An isoleucine, wedged in sequence among aspartates and glutamates, stood out as a hydrophobic landmark on the acidic surface of this target, an acyl carrier protein from unclassified Spirochaetota. The binder was an antibody Fv, numbered here sequentially along each chain. All structures and binding effects were computed, not measured.

Target: MFMNEIKARVKRIIANQLEVEEDMLSDDATLFKDLGADSIDTVELVIAFEVEFDIEIPEEEAEKLYSLKDIYSYVNSRIAGK

Starting design: VH: QVQLQESGPGLVKPSETLSLTCTVSGGSISSSRRYWGWIRQPPGKGLEWIGSIDHSGSTNYNPSLKSRVTISVDTSKNQFSLKMNSMTAADTAVYYCARGYLRRIPGSGRPLPVGIDYWGQGTLVTVSS VL: QSALTQPPSVSGAPGQRVAISCTGSSANIGAGHGVHWYQQLPRTAPKLLIYGNRVRLSGVPDRFSGSQSGTSASLVITGLQPEDEADYFCQSYDSSLNALVFGTGTKVTVL

Structure prediction before any mutation:
């Protein structure tokens, strides 16, 4: 799976679940400060990523996913290792 | 921080209608990613789901209670309410209002109520003649 | 109304491990929508402890862990502490009822 496909899928999930426009989803956008997610929003996003990409995201790794680029890099590394 | 506070009478006569209101502060009841629910707990017993309402007014009720329960929302007051008809002694319980996450099922988009992240402090309602 | 089955009580000495089972069906836990756990201290409202099978909420010690397999779920407390004495409830969505269902509740006693 190519990086631009990963980015498109991640953006779609975040825009849909946080009800934000995709133009707010710059690589540096943070889930809490920029997009208004709370702790349950982030748990539900992680669940959605696990389902979408058929991966398991350990809690300690999930806690490090602050921005869009953090998510892209993590998902890419997990898919590449499959 | 979201806070929920129940208000209403603590004593209801048999056959009468219970009316409770939950006031929401520190957050908006208009969010489409949340549901607003009622749960009860008879003294010394377990938790029973009553039902919920979302921002659009769509309701979800426990089938065993559905015939006597109405949940409503007033977005202008940031409140939601419970009415339960035909109260009996078996309905004596602590009543909690709550907020939970409303997940949208992939594909259909159908809303799915999942976990509860905020609970009110609870209010004891006694049904006694 | 259908309920998820939990043992009525479990107990352990400080430092020990206790496990709380939560048994459901294909219509609820087995449908894979997630199992949530609540802690209820005496005379207080329940508090969300574990969300979506295994995710601890902020401030919840790592001695609490959750898991789900098939139609059952489990909450494990390792290194049991006196402050863990409480009632614990599991909760799932039941697709046949189109409603939330709670477990019967487990009282944890610290000896």
């Amino acid at each position: 799976m190519f990086m631009n496909e990963i980015k498109a899928r991640v953006k779609r999930i975040i825009a849909n679940q946080l009800e934000v426009e995709e133009d707010m989803l710059s690589d540096d956008a943070t889930l809490f400060k920029d997009l208004g997610a709370d702790s349950i929003d982030t748990v539900e996003l992680v669940i959605a990523f696990e389902v979408e990409f058929d991966i398991e995201i350990p809690e300690e790794e999930a806690e490090k996913l602050y921005s869009l680029k953090d998510i892209y890099s993590y998902v890419n590394s997990r898919i590449a290792g499959k | 921080q979201v806070q929920l506070q129940e208000s209403g009478p603590g004593l209801v006569k048999p056959s009468e209608t219970l009316s409770l209101t939950c006031t929401v502060s520190g957050g908006s009841i208009s969010s489409s990613r949340r549901y607003w629910g009622w749960i009860r707990q008879p003294p010394g017993k377990g938790l029973e789901w009553i039902g919920s309402i979302d921002h659009s007014g769509s309701t979800n009720y426990n089938p065993s209670l559905k015939s006597r329960v109405t949940i409503s929302v007033d977005t202008s007051k940031n409140q939601f309410s419970l009415k339960m008809n035909s109260m009996t002694a078996a309905d004596t319980a602590v009543y909690y209002c709550a907020r939970g996450y409303l997940r949208r099922i992939p594909g259909s988009g159908r809303p799915l109520p999942v976990g509860i992240d905020y609970w009110g402090q609870g209010t004891l309602v006694t049904v006694s003649s | 109304q259908s309920a998820l089955t939990q043992p009525p009580s479990v107990s352990g000495a400080p430092g020990q491990r206790v496990a709380i089972s939560c048994t459901g069906s294909s219509a609820n836990i087995g449908a894979g929508h997630g199992v949530h756990w609540y802690q209820q201290l005496p005379r207080t409202a329940p508090k969300l402890l574990i969300y979506g099978n295994r995710v601890r909420l902020s401030g919840v010690p790592d001695r609490f862990s959750g898991s789900q397999s098939g139609t059952s779920a489990s909450l494990v407390i390792t290194g049991l502490q006196p402050e863990d004495e409480a009632d614990y409830f599991c909760q799932s969505y039941d697709s046949s009822l189109n409603a939330l269902v709670f477990g019967t509740g487990t009282k944890v006693t610290v000896l």

The landmark was Ile40. At the outset, VH arginines met the target's Asp38, Asp41 and Glu44, while VL Tyr51 lay across Ile40, Val43 and Glu44. VL arginines reached Glu50 and Glu59. Each design was compared with the reference, the best so far.

## Design 1: VH 101 and VL 55

As a result of VH Y101Q/VL V55F, predicted affinity rose. Gln101, in CDR-H3, kept the tyrosine's packing against the target's Ile40 and Glu44. In CDR-L2, valine had touched only Val43, whereas phenylalanine also reached Val46 and Ile47. Wider hydrophobic coverage plausibly helped, though the swaps were not separated. Both were carried forward in the new reference.

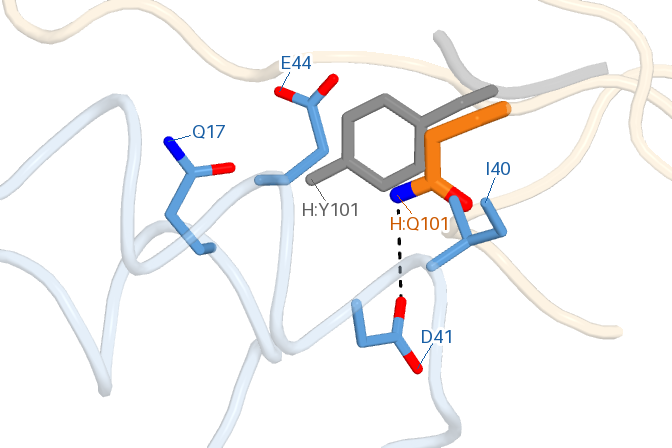
VH Y101Q (old side chain gray, new orange) beside target Ile40, Asp41 and Glu44 (blue). Dashes in these pictures mark polar contacts in a single prediction; the description keeps to bonds found in a majority of the models.

## Design 2: VH 32 and 105

Were the binder to take on VH S32E/I105L, the predicted result would be a large loss of binding. No reliable complex emerged. Ser32, in CDR-H1, had hydrogen-bonded to the target's Glu19, which a glutamate might repel. VH Ile105 had no consistent contact, leaving its part unclear.

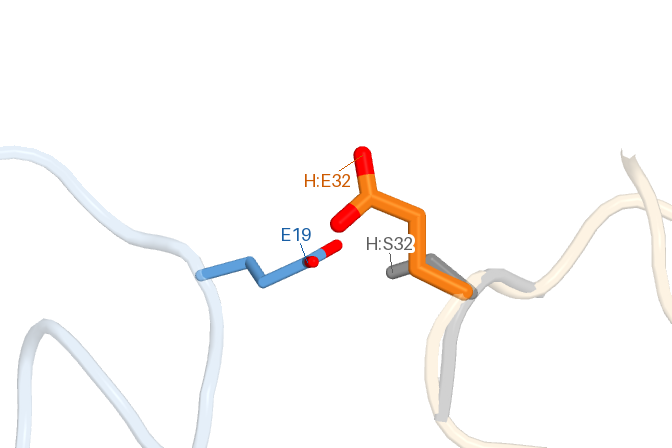
VH S32E near target Glu19, overlaid on the reference pose.

## Design 3: VH 104 and VL 51

VH R104S/VL Y51F was a loss for predicted binding. Serine gave up the salt bridge from CDR-H3 Arg104 to the target's Glu19. At framework position 51, phenylalanine still lay against Ile40, Val43 and Glu44 but lacked the hydroxyl that had bonded to Glu44. Either missing polar contact could have been responsible.

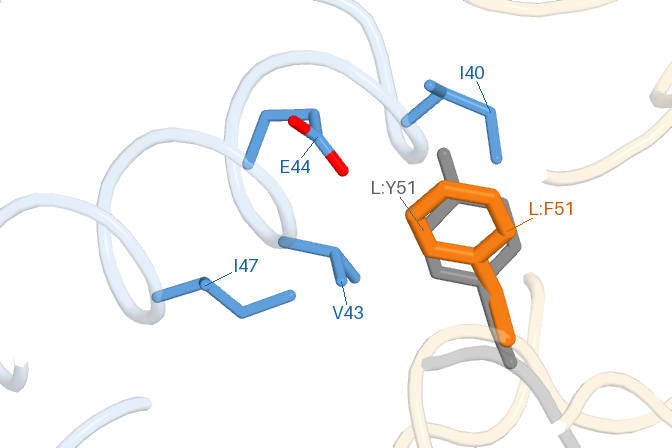
VL Y51F with target Ile40, Val43, Glu44 and Ile47.

## Design 4: VL 51 and 57

VL Y51N/L57M appeared to hurt modelled binding badly. Both original side chains had rested on the target's Ile40, and the variant could not be placed with confidence. Asparagine probably offered too little surface to replace the tyrosine ring, though methionine may have contributed.

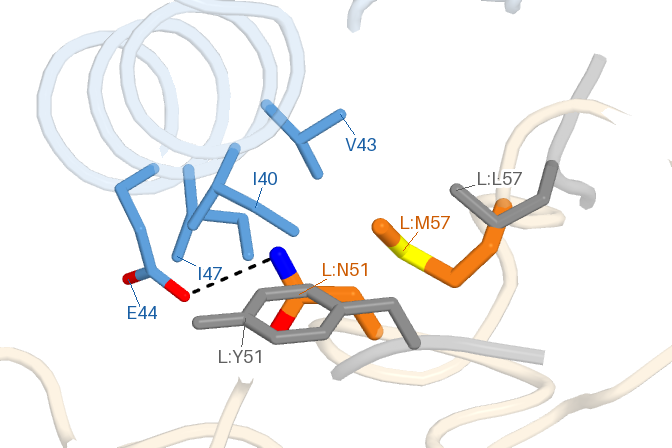
VL Y51N/L57M with target Ile40, Val43 and Glu44.

## Design 5: VH 34 and VL 55

Following VH R34S/VL F55V, the binder was predicted to bind much more weakly. Arg34 had bridged the target's Asp38 and Asp41, which a short, neutral serine could not do. Valine had been compatible with the starting complex, so suspicion fell on the arginine's removal, but the new pose was too uncertain to confirm this.

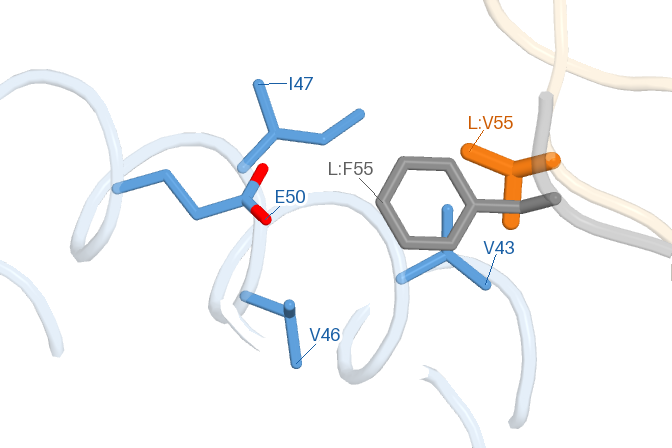
VL F55V with target Val43, Val46 and Ile47.

## Design 6: VH 103 and VL 57

Computed binding strength for VH R103S/VL L57F was far below that of the reference. Serine removed the charge that had paired with the target's Glu44, while phenylalanine put a rigid ring where leucine had met Ile40. With no dependable pose, lost attraction could not be distinguished from crowding.

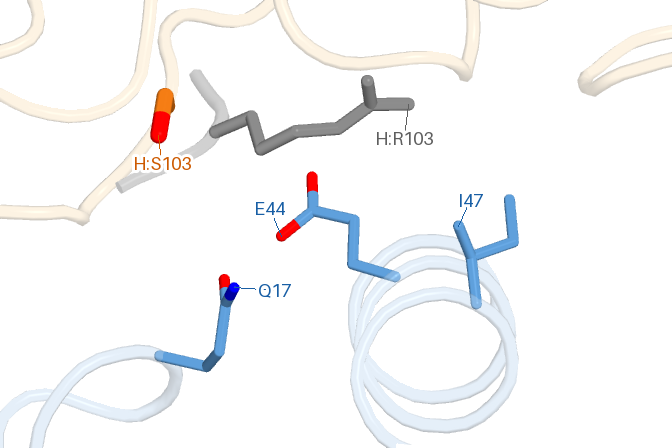
VH R103S with target Gln17, Glu44 and Ile47.

## Design 7: VH 33 and VL 56

As a result of VH R33N/VL R56N, much predicted affinity was lost. The arginines had formed salt bridges at separate parts of the site, with the target's Asp41 and Glu59 respectively. Shorter, uncharged asparagines presumably held neither, and no binding mode was convincing.

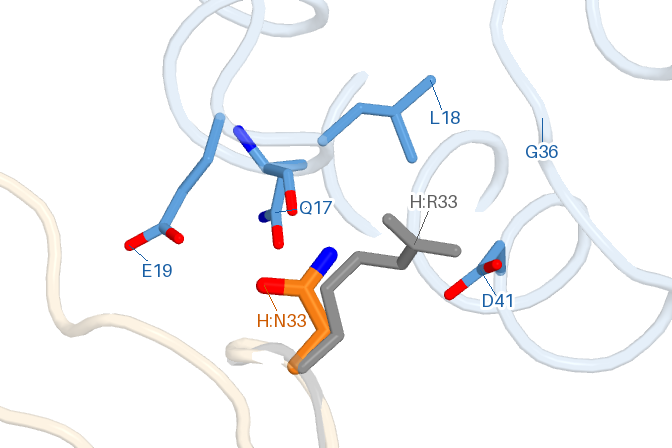
VH R33N near target Leu18, Gly36 and Asp41, overlaid on the reference pose.

## Design 8: VH 34 and 103

With VH R34Y/R103Y, the binder would be expected to suffer a steep loss of binding. The arginines had together engaged the target's Asp38, Asp41 and Glu44. Tyrosine can donate a hydrogen bond but cannot offset a carboxylate's charge, which may explain why the complex became uncertain.

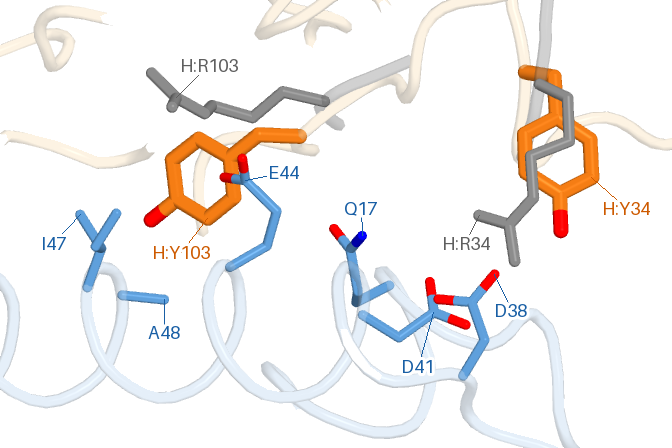
VH R34Y/R103Y with target Asp38, Asp41 and Glu44.

## Design 9: VH 117 and VL 55

VH D117G/VL F55S was a major loss for modelled binding. Glycine removed a like charge near the target's Asp38, but also Asp117's packing on Ile40. Serine offered little to cover Val43, Val46 and Ile47. Any electrostatic relief was apparently outweighed, and the pose was unresolved.

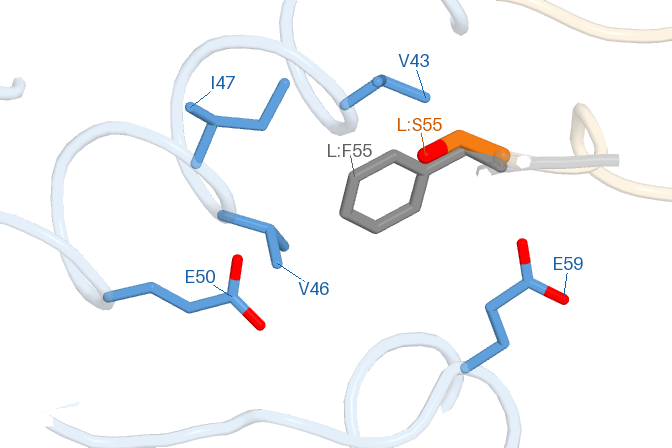
VL F55S with target Val43, Val46 and Ile47.

## Design 10: VH 33 and 104

VH R33N/R104K seemed to damage predicted binding severely. Lysine kept the positive charge that had faced the target's Glu19, whereas asparagine dropped the one facing Asp41. The latter looked the likelier culprit, but without a trustworthy structure, lysine's suitability remained open.

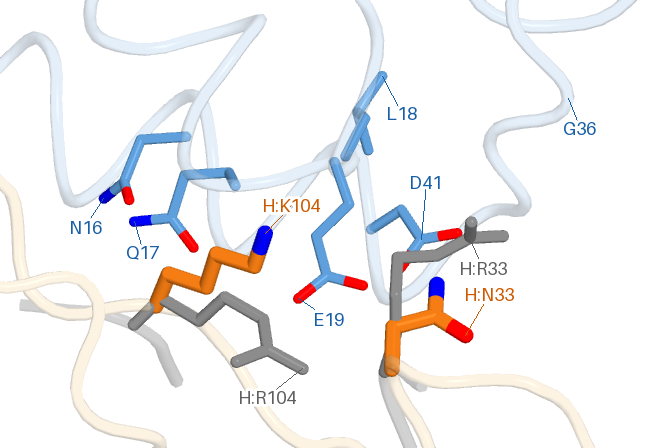
VH R33N/R104K near target Glu19 and Asp41, overlaid on the reference pose.

## Design 11: VH 32 and VL 55

Following VH S32D/VL F55Y, the binder was expected to bind more weakly. Asp32 made a backbone hydrogen bond to the target's Glu19, and VH Ser31 gained a bond to it too, but two negative charges now sat close together. Tyr55 kept Val43 and Val46 while losing Ile47. Repulsion and reduced packing may both have counted.

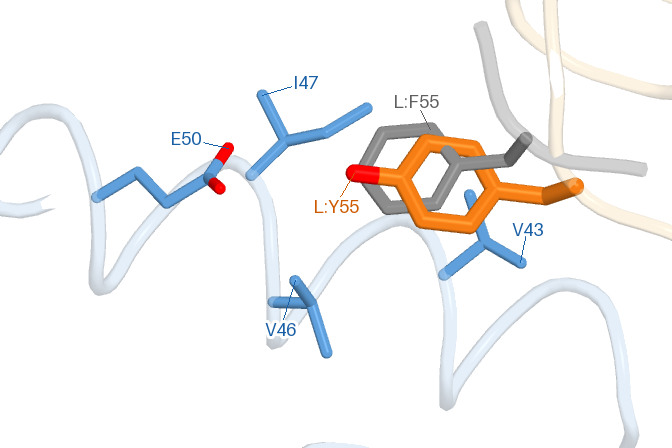
VL F55Y with target Val43, Val46 and Ile47.

## Design 12: VH 33 and 117

Predicted binding strength for VH R33Y/D117Y fell far short of the reference. The swaps removed an attraction to the target's Asp41 and a possible repulsion from Asp38. The two bulky rings may also have fitted poorly, though no credible complex was available to show it.

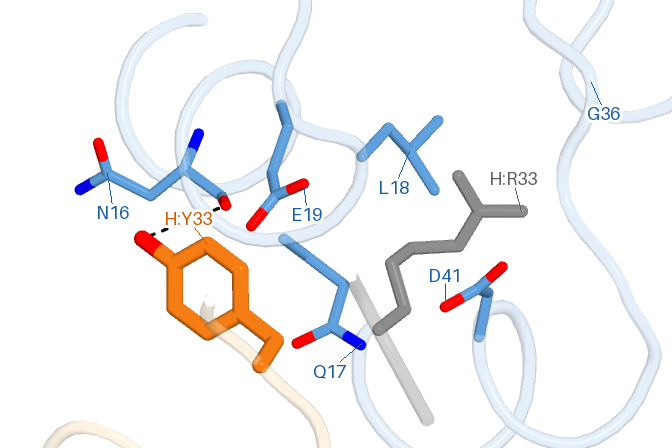
VH R33Y with target Leu18, Gly36 and Asp41.

## Design 13: VH 105 and VL 55

As a result of VH I105G/VL F55V, computed affinity dropped sharply, and the pose became doubtful. Valine shrank the cover over the target's Val43, Val46 and Ile47, while Ile105 had no stable contact to lose. Contacts alone did not explain so large a drop; glycine may have loosened CDR-H3.

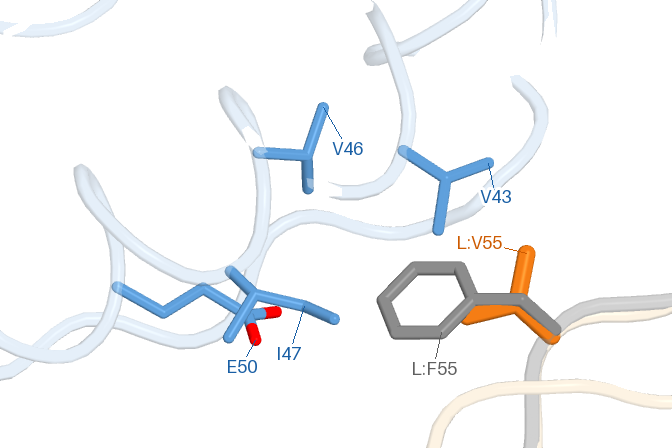
VL F55V near target Val43, Val46 and Ile47, overlaid on the reference pose.

## Design 14: VH 33 and 34

Were VH R33N/R34Y adopted, the expected result would be much poorer binding. These adjacent CDR-H1 arginines had shared the target's Asp41, with Arg34 also holding Asp38. Neutralizing both probably left the acidic cluster short of partners, and no well-defined complex was found.

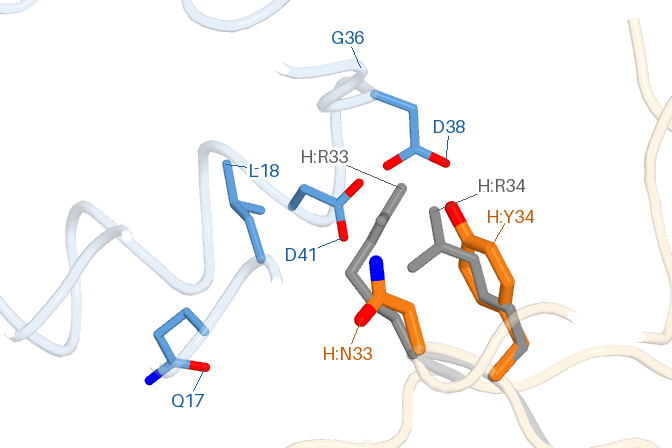
VH R33N/R34Y near target Asp38 and Asp41, overlaid on the reference pose.

## Design 15: VH 32 and 33

VH S32G/R33N was a heavy loss for predicted binding, with no secure placement on the target. Glycine removed the hydroxyl that had bonded to Glu19, and asparagine the charge that had met Asp41. Every design lacking VH Arg33 had fared this poorly, suggesting it mattered, although each carried a second swap.

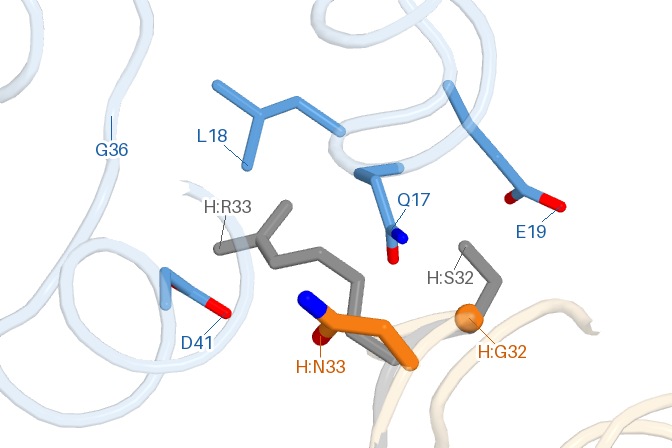
VH S32G/R33N near target Glu19 and Asp41, overlaid on the reference pose.

## Design 16: VH 104 and VL 51

VH R104Y/VL Y51D looked very harmful to computed binding. Tyr104 leaned on the target's Asn16 instead of pairing with Glu19. Asp51 retained only the packing on Val43 and set a negative charge beside Glu44, formerly a hydrogen-bond partner.

Elsewhere, VH Arg34 lost Asp38, and VH Gln101 lost Ile40 and Glu44. New contacts from VH Ser31 to Glu19 and VH Tyr118 to Ile40 evidently did not compensate.

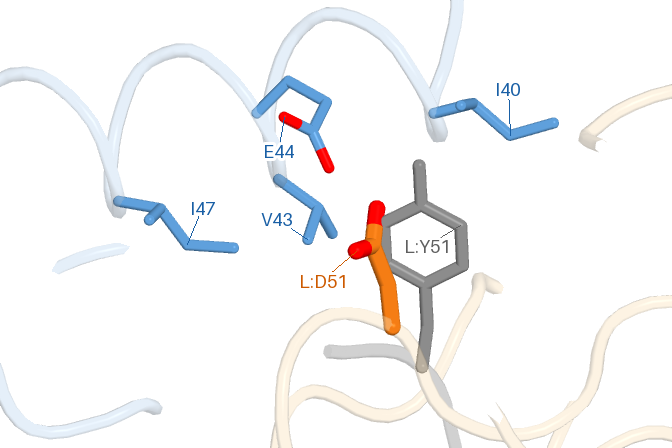
VL Y51D with target Ile40, Val43 and Glu44.

## Design 17: VH 32 and VL 55

Following VH S32R/VL F55K, the binder was predicted to bind more strongly. Arg32 replaced serine's hydrogen bond with packing and a salt bridge to the target's Glu19. Lys55 gave up Val46 but kept Val43 and Ile47, adding a salt bridge to Glu50 and a hydrogen bond to the Ile57 backbone. VL Tyr51 also gained contact with Ile47.

Lysine probably suited this border because its hydrocarbon stem could cover nonpolar residues while its tip reached an acid. The swaps shared the credit, and both were kept.

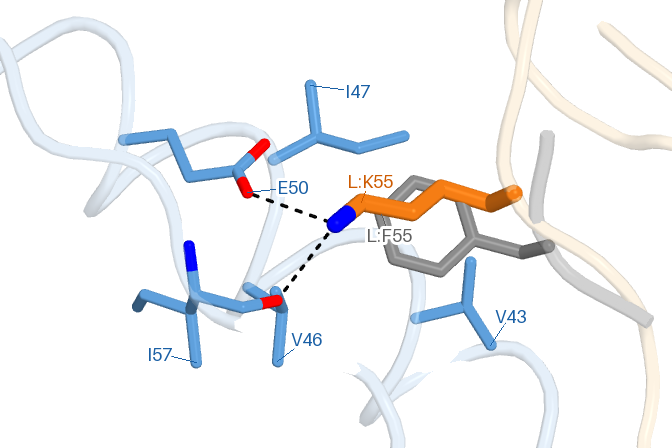
VL F55K with target Val43, Ile47, Glu50 and Ile57.

## What the target favored

Design 17, carrying VH S32R/Y101Q and VL V55K, was the best overall, with a confidently modelled interface and far stronger predicted binding than the start.

Final design: VH: QVQLQESGPGLVKPSETLSLTCTVSGGSISSRRRYWGWIRQPPGKGLEWIGSIDHSGSTNYNPSLKSRVTISVDTSKNQFSLKMNSMTAADTAVYYCARGQLRRIPGSGRPLPVGIDYWGQGTLVTVSS VL: QSALTQPPSVSGAPGQRVAISCTGSSANIGAGHGVHWYQQLPRTAPKLLIYGNRKRLSGVPDRFSGSQSGTSASLVITGLQPEDEADYFCQSYDSSLNALVFGTGTKVTVL

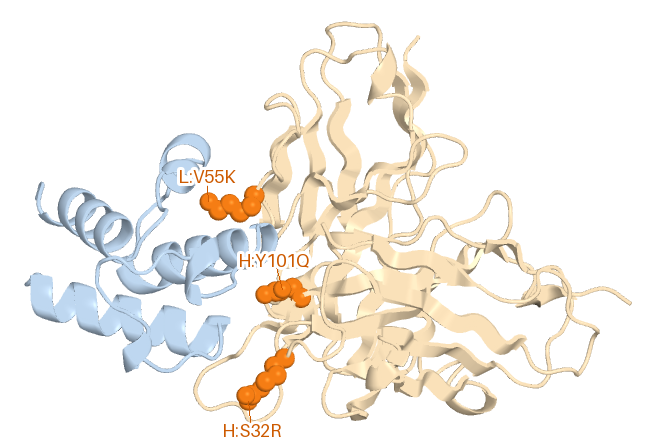
The final complex, with the target pale blue, the binder pale orange and side chains differing from the start as orange spheres.

The predictions favored long, positive side chains around a small hydrophobic patch. VH arginines served the target's Glu19 from positions 32 and 104, Asp38 and Asp41 from 33, 34 and 99, and Glu44 from 103. VL Arg54 and Arg56 paired with Glu50, Glu56 and Glu59.

On the patch of Ile40, Val43 and Ile47, the preferred residues combined packing with a polar tip: tyrosine at VL 51, lysine at VL 55, and glutamine at VH 101, which in the final complex also bonded to Asp41.

Since swaps came in pairs, individual effects remained inferences. The predictions nevertheless argued against neutralizing the contacting arginines, adding acids opposite Glu19 or Glu44, shrinking the side chains that covered the patch, or assuming that a loop residue without contacts, such as VH Ile105, was free to change.